# Mutations in a minibinder against UPF0235 protein E6I75_10040

The target, UPF0235 protein E6I75_10040 from a Chloroflexota bacterium: MLRLAVLAHPAARVERVELLDDASLGVWVRARPVEGQANVAIERAIALALGLRSRQVRMVGGSTSRRKIVEIDLPSRAVLEDRLGTRPTT

The starting minibinder, 67 residues long: QRRRRLSLEDVMFFAAIAYIEYFRRRGDREGLRRALRAFLEAVRREPPDDPEAARELERLFREALAQ

Structure prediction before any mutation:
Amino acid sequence: MLRLAVLAHPAARVERVELLDDASLGVWVRARPVEGQANVAIERAIALALGLRSRQVRMVGGSTSRRKIVEIDLPSRAVLEDRLGTRPTT
Amino acid sequence: QRRRRLSLEDVMFFAAIAYIEYFRRRGDREGLRRALRAFLEAVRREPPDDPEAARELERLFREALAQ
Repeated sequence: MLRLAVLAHPAARVERVELLDDASLGVWVRARPVEGQANVAIERAIALALGLRSRQVRMVGGSTSRRKIVEIDLPSRAVLEDRLGTRPTT
Repeated sequence: QRRRRLSLEDVMFFAAIAYIEYFRRRGDREGLRRALRAFLEAVRREPPDDPEAARELERLFREALAQ
């Protein structure tokens, strides 16, 4: 299990997941920040971006906050970074 | 144009999560105590703009120290 900080951006035009400079996740979802709708969308967006099943991503803190804590069923941050990998800049 | 914006509090929140996990995995209780002390001092000096996130961080610090 890997715990990560997430900065949530609800009500976004497009959905995406980005690794931020300090190794936390920026997550953009279309869902509005209402009664956990965004939380479910955030979990699904992370799972989709990492090629995981939805149950492999769980919000464990910050349910009403834009600063959230998620648990991800991956062995390390390095594996997460590899799965989110950007195209080579060269 | 979309912009990513990180406040000082965002950076502190992200860093705190990383420090808690780092010290917890190593069993470094003194490191955890120093980090919690610094966190509580920062909160005392400047009340957080996101009290729920601050409470969750404190919970995680204390959980790690209880191990």

The site combined exposed strands with neighboring loops. From the binder's first helix, Phe13, Phe14 and Ile17 covered a nonpolar patch around target Ala5, Leu7 and Ile69. The third helix ran along target Val60 to Ser65, and acidic binder residues paired with target Arg3, Arg66 and Arg67.

All structures and outcomes described here were computed, not measured. Each mutant was compared with its parent sequence, the best design up to that point.

## Asp50Gln and Glu52Ile

Binder Asp50 hydrogen-bonded to target Ser65, and Glu52 to the target backbone from Ser63 to Ser65. In the presence of Asp50Gln and Glu52Ile, predicted binding appeared diminished. The mutant could not be placed reliably and was dropped. Isoleucine cannot make side-chain hydrogen bonds, a possible cause, although neither mutation was tested alone.

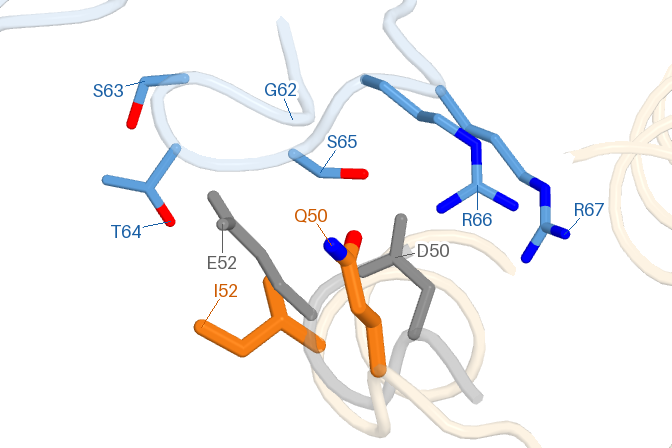
Glu52Ile and Asp50Gln laid onto the parent's pose near target Gly62 to Arg67, with old side chains gray, new ones orange and target residues blue. Only one of the repeated predictions is pictured each time, with dashes for its possible hydrogen bonds; the text follows the consensus of the predictions, so the two can differ.

## Arg5Leu and Asp10Glu

Binder Arg5 had no steady partner, whereas Asp10 formed salt bridges with target Arg66 and Arg67. The double mutation Arg5Leu and Asp10Glu was predicted to weaken binding and was discarded. No dependable pose emerged. Glutamate preserved the charge, so its extra length may have mattered, or else the loss of Arg5.

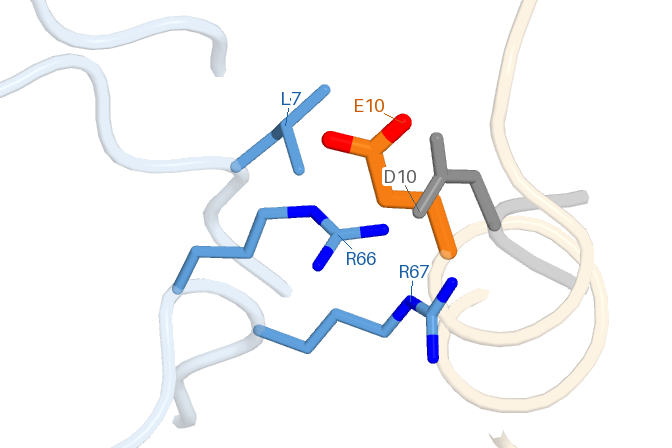
Asp10Glu laid onto the parent's pose beside target Leu7, Arg66 and Arg67.

## Glu63Ala

Glu63, in the binder's third helix, paired with target Arg3. In terms of modelled binding, Glu63Ala was a step backward, and glutamate stayed. The mutant had no well-defined placement, suggesting that the salt bridge had helped to position the helix.

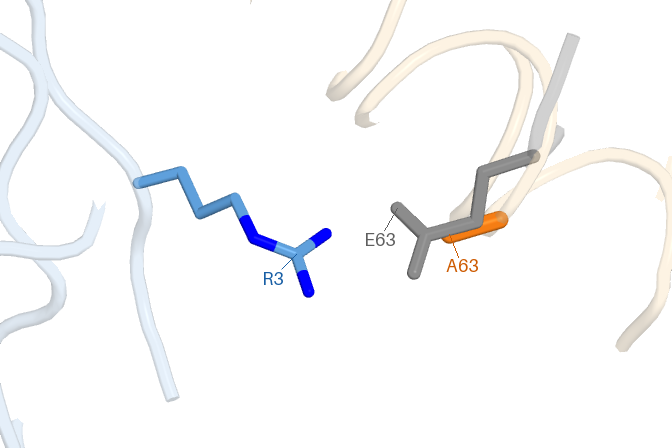
Glu63Ala beside target Arg3.

## Asp10Leu

Asp10Leu replaced the first-helix carboxylate that bridged target Arg66 and Arg67. According to the prediction, it made the binder worse at holding the target, and it was not kept. The pose was uncertain, plausibly because leucine, though similar in shape, offered the arginines no countercharge.

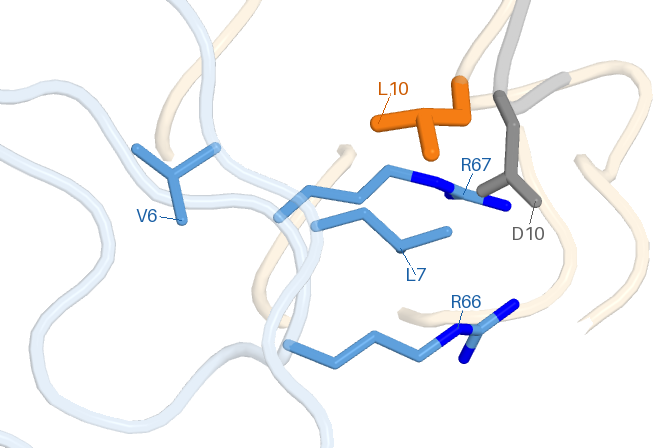
Asp10Leu laid onto the parent's pose near target Val6, Leu7, Arg66 and Arg67.

## Ala18Arg

Ala18, in the binder's first helix, made no lasting contact with the target. When Ala18Arg was applied, binding was predicted to strengthen. The arginine formed a salt bridge with target Asp22 and rested against Ala23, apparently reaching a loop too distant for alanine. Although binder Asp49 lost its bridge to target Arg66, this mutant became the parent sequence.

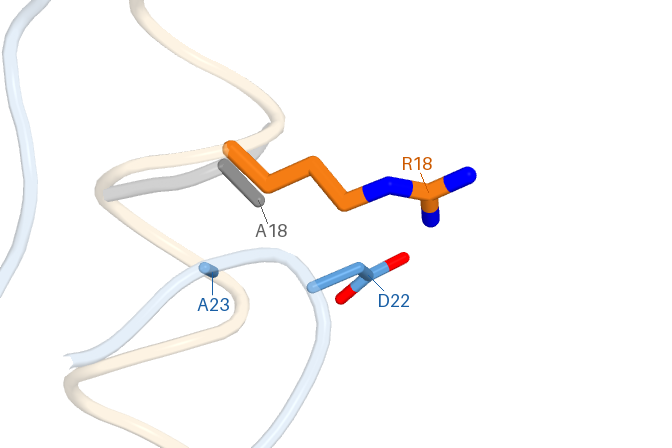
Ala18Arg with target Asp22 and Ala23.

## Leu6Phe

Binder loop residue Leu6 only grazed target Leu7 and Leu20. In the presence of Leu6Phe, computed binding appeared essentially unaffected. The ring settled against both leucines, but binder Arg4 lost contact with target Trp28, so the changes may have offset each other. Leucine was retained.

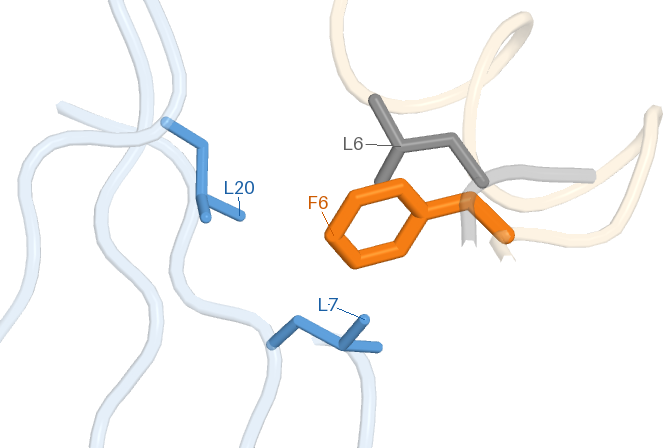
Leu6Phe with target Leu7 and Leu20.

## Ile17Phe and Arg25Glu

In the binder's first helix, Ile17 lay against target Leu4 and Ile69, while Arg25 had no regular partner. Together, Ile17Phe and Arg25Glu were predicted to strengthen binding greatly. In a shifted pose, Phe17 added contacts with target Arg3 and Ala5, Glu25 paired with target Arg77, and binder Arg18 gained a bridge to target Asp21. Broader packing and better charge matching may both have contributed. Both mutations were carried forward.

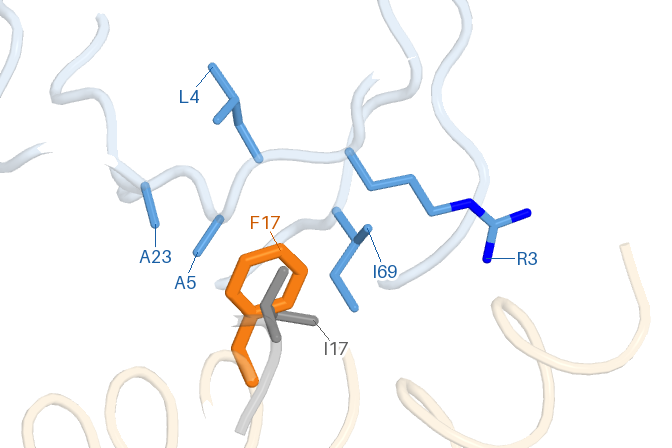
Ile17Phe among target Arg3, Leu4, Ala5, Ala23 and Ile69.

## Leu6Ile and Glu9Ile

Binder Leu6 now brushed target Leu7, and Glu9 lightly touched target Arg67. In terms of predicted binding, Leu6Ile with Glu9Ile was a large step backward and was rejected. Ile6 made no steady contact, and Ile9 still only brushed the arginine. These small changes did not explain the size of the loss.

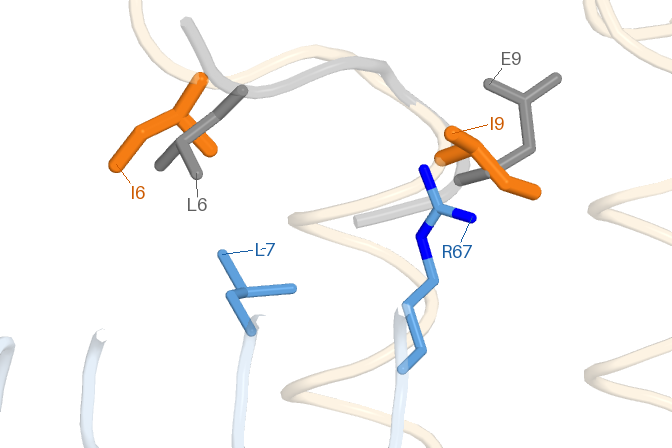
Glu9Ile and Leu6Ile with target Leu7 and Arg67.

## Glu41Arg and Glu56Leu

Binder Glu41, in the second helix, did not engage the target, while Glu56, in the third, touched target Ser65 and paired with Arg67. According to the prediction, Glu41Arg and Glu56Leu made the binder worse at holding the target. The pose moved, Leu56 met target Gly61 and Ile69, and Arg41 found no partner. The new packing perhaps failed to repay the lost salt bridge. Neither mutation was kept.

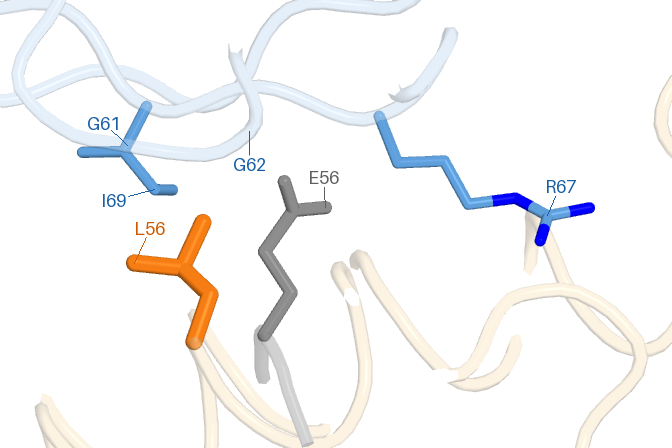
Glu56Leu near target Gly61, Gly62, Arg67 and Ile69, with the parent laid onto the new pose.

## Leu36Tyr

Leu36, in the binder's second helix, had no stable target contact. When Leu36Tyr was applied, binding was expected to weaken sharply, so leucine stayed. Tyrosine likewise did not engage the target, yet the pose shifted and binder Phe13 left target Ala5 and Lys68. The larger ring may have disturbed packing between the binder's helices.

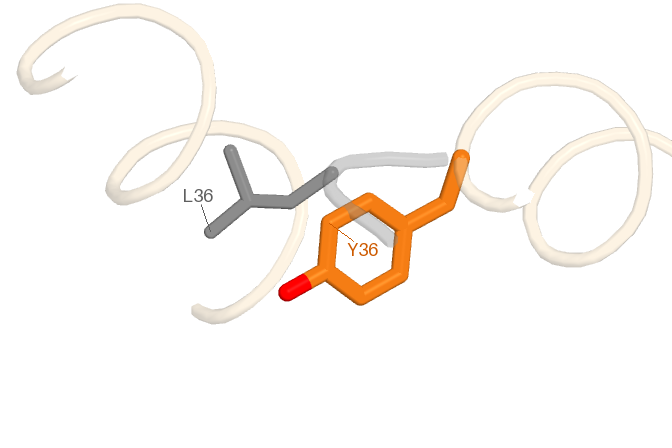
Leu36Tyr, with no target residue close enough to be drawn.

## Phe14Leu and Leu57Phe

Binder Phe14 covered target Ala5, Leu7 and Ser24, and Leu57 skimmed target Arg67. In the presence of Phe14Leu and Leu57Phe, predicted binding appeared enhanced. Leu14 touched only target Leu7 and Phe57 remained marginal, but binder Phe13 now reached target Leu7, and binder Arg4 met target Leu20. The smaller residue may have made room for its neighbor, though the two mutations were not separated. This mutant became the parent sequence.

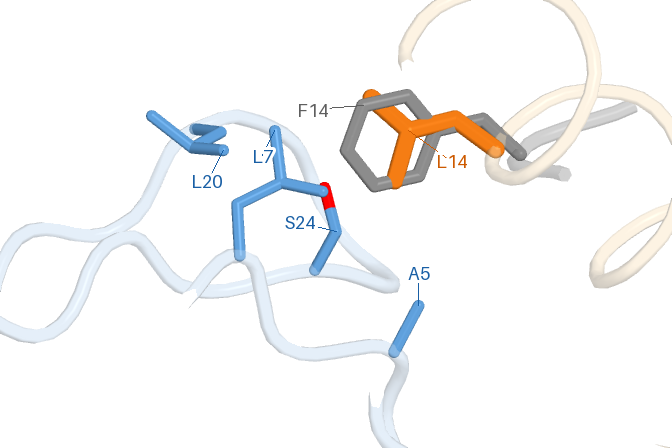
Phe14Leu with target Ala5, Leu7, Leu20 and Ser24.

## Arg24Met

Binder Arg24, in the first helix, lay against target Arg3 despite their like charges. The mutation Arg24Met was computed to weaken binding greatly and was discarded. Methionine still touched target Arg3, but the backbone of binder Ala64 lost its hydrogen bond to that residue. Arg24 may have held the target arginine in position, a benefit that outweighed any repulsion.

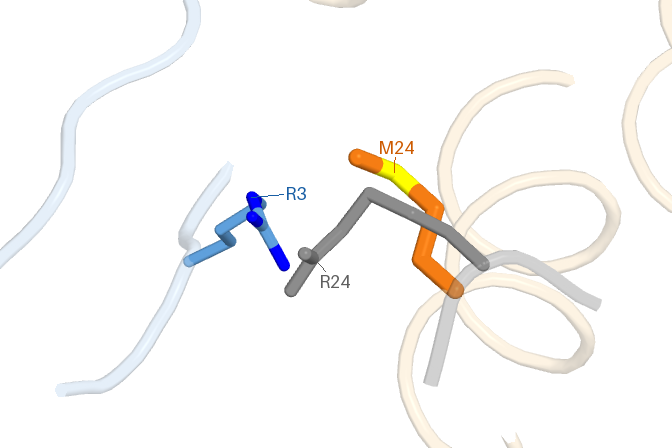
Arg24Met beside target Arg3.

## Glu63Ala and Leu65Ile

In this parent sequence, binder Glu63 rested on target Gly61 and hydrogen-bonded to target Ser63 and the Gly62 backbone. Binder Leu65 scarcely reached target Arg3. In terms of modelled binding, Glu63Ala with Leu65Ile fell far behind the parent and was dropped. Neither new residue held a contact, and binder Ala64 lost its backbone bond to target Val60. Removing the glutamate probably contributed, since that alone had been unfavorable earlier, albeit with a different partner.

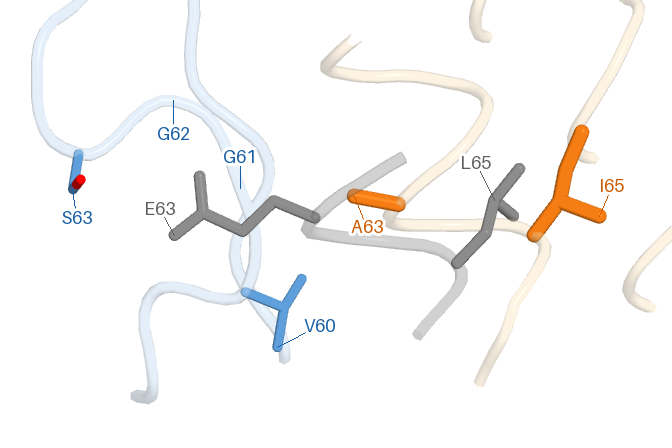
Glu63Ala and Leu65Ile with target Val60 to Ser63.

## Asp10Trp

Binder Asp10 touched target Leu7 while still bridging Arg66 and Arg67. According to the prediction, Asp10Trp made the binder much worse at holding the target. Tryptophan spread over target Ala5, Val6, Leu7, Ser24 and Arg67, but both salt bridges vanished and binder Phe13 lost much of its packing. The indole seemed to compete with Phe13 for the same surface. Aspartate was retained.

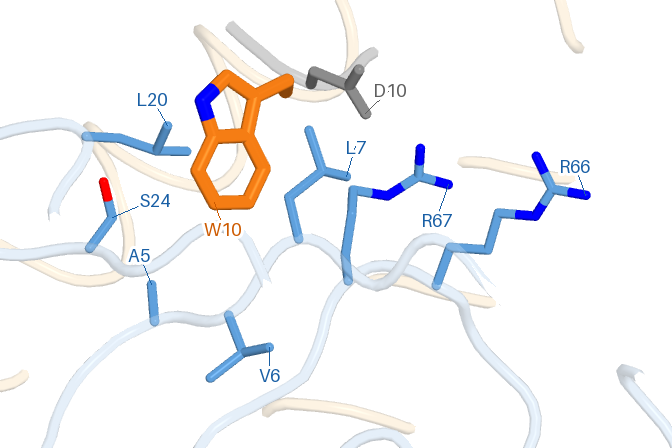
Asp10Trp with target residues including Ala5, Leu7, Arg66 and Arg67.

## Gln1Asp and Phe57Trp

Binder Gln1 had no steady partner, and Phe57 only grazed target Arg67. When Gln1Asp and Phe57Trp were applied, binding was predicted to weaken markedly. Asp1 stayed free, while Trp57 pressed against target Arg67 and hydrogen-bonded to its backbone. However, the pose shifted and binder Arg4 lost target Eg18 and Leu20, possibly the price of fitting a larger ring. The pair was rejected.

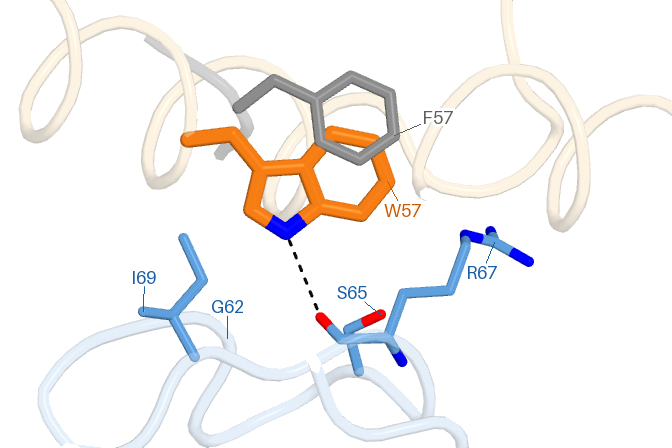
Phe57Trp near target Gly62, Ser65, Arg67 and Ile69, with the parent laid onto the new pose.

## Phe17Ile and Ala64Leu

Binder Phe17 contacted target Arg3, Leu4, Ala5, Ala23 and Ile69. Binder Ala64 sat against target Val60 and Ile69, its backbone bonded to target Arg3 and Val60. In the presence of Phe17Ile and Ala64Leu, computed binding appeared greatly diminished. Ile17 kept only target Ala5 and Ile69, and Leu64 only Ile69. One side chain was perhaps too small and the other too bulky, and neither was kept.

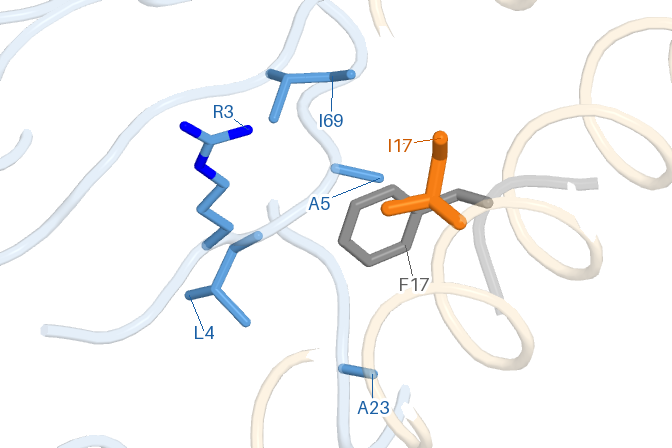
Phe17Ile among target Arg3, Leu4, Ala5, Ala23 and Ile69.

## Arg24Tyr and Glu56Gln

Binder Arg24 leaned on target Arg3, while Glu56 hydrogen-bonded to target Ser65 and paired with Arg67. The combination of Arg24Tyr and Glu56Gln was predicted to weaken binding severely and was set aside. Tyr24 made no lasting contact. Gln56 hydrogen-bonded to target Ser65 and the Arg67 backbone but, being neutral, formed no salt bridge. Either loss could have been responsible.

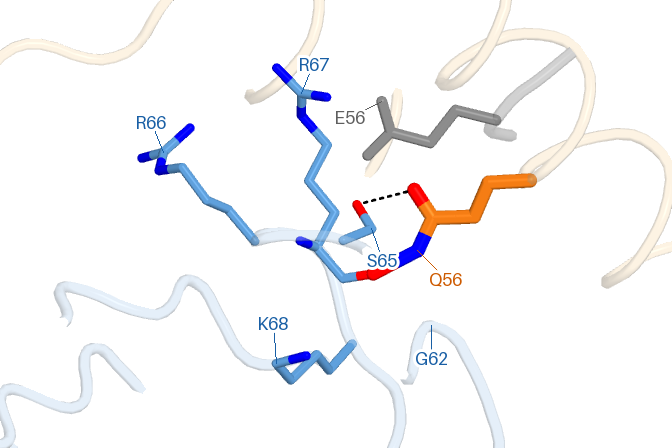
Glu56Gln with target Gly62 and Ser65 to Lys68.

## Phe61Met

Phe61, in the binder's third helix, rested against target Ile69. In terms of predicted binding, Phe61Met was a large step backward, and phenylalanine stayed. Methionine did not maintain the contact, and binder Leu60 and Glu63 lost contacts too. The rigid ring may have braced this stretch of helix against the target.

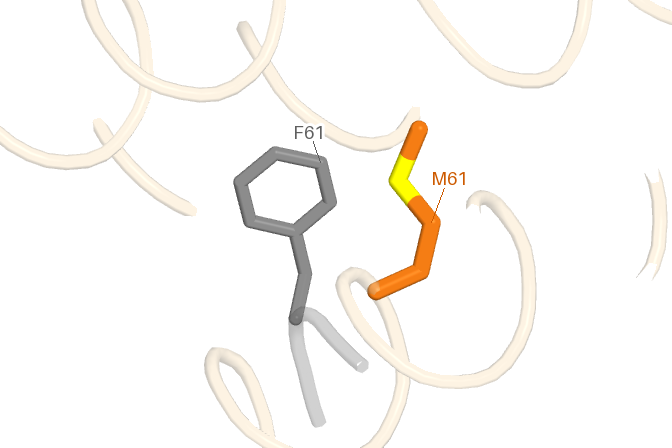
Phe61Met with the parent laid onto the new pose and no target residue near enough to be drawn.

## Asp10Tyr and Glu63Leu

Binder Asp10 paired with target Arg66 and Arg67, and Glu63 engaged target Gly61 to Ser63. According to the prediction, Asp10Tyr and Glu63Leu made the binder worse at holding the target, and they were not adopted. No reliable pose was found, plausibly because two polar anchors had been removed at once.

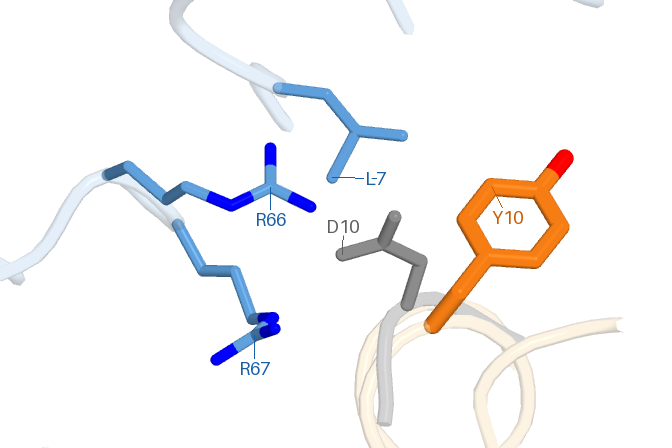
Asp10Tyr laid onto the parent's pose beside target Leu7, Arg66 and Arg67.

## The final design and the target's preferences

The best design overall: QRRRRLSLEDVMFLAAFRYIEYFRERGDREGLRRALRAFLEAVRREPPDDPEAAREFERLFREALAQ

It carried Phe14Leu, Ile17Phe, Ala18Arg, Arg25Glu and Leu57Phe. Its interface was modelled with confidence, and its predicted binding was far better than that of the starting design.

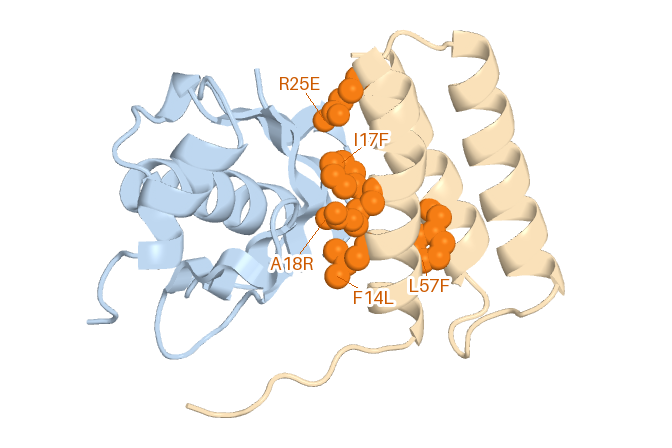
The whole final complex, with the target pale blue, the binder pale orange and side chains that differ from the start as orange spheres.

The predictions favored a closely fitted nonpolar center over target Ala5, Leu7 and Ile69. The binder supplied it with phenylalanines at 13, 17 and 61, leucines at 14 and 60, and a small alanine at 64, where the two backbones met. The gains involving positions 14, 17, 25 and 57 came from paired mutations, so their individual shares remained uncertain.

Around that center, the predictions favored complementary charges: binder Asp10 for target Arg66 and Arg67, Glu56 for target Arg67, Glu25 for target Arg77, and Arg18 for target Asp21 and Asp22. They also favored binder Glu63 as a hydrogen-bond acceptor for the target loop and, despite the like charge, binder Arg24 beside target Arg3.

They disfavored mutants that traded the acids at binder positions 10, 56 or 63 for neutral side chains, removed the ring at 61, or added bulk at 36. Tryptophan at 57 and leucine at 64 were also suspect, though tested only in pairs. Extra contacts from a larger side chain brought no predicted benefit when they came at the expense of the central packing and its flanking salt bridges.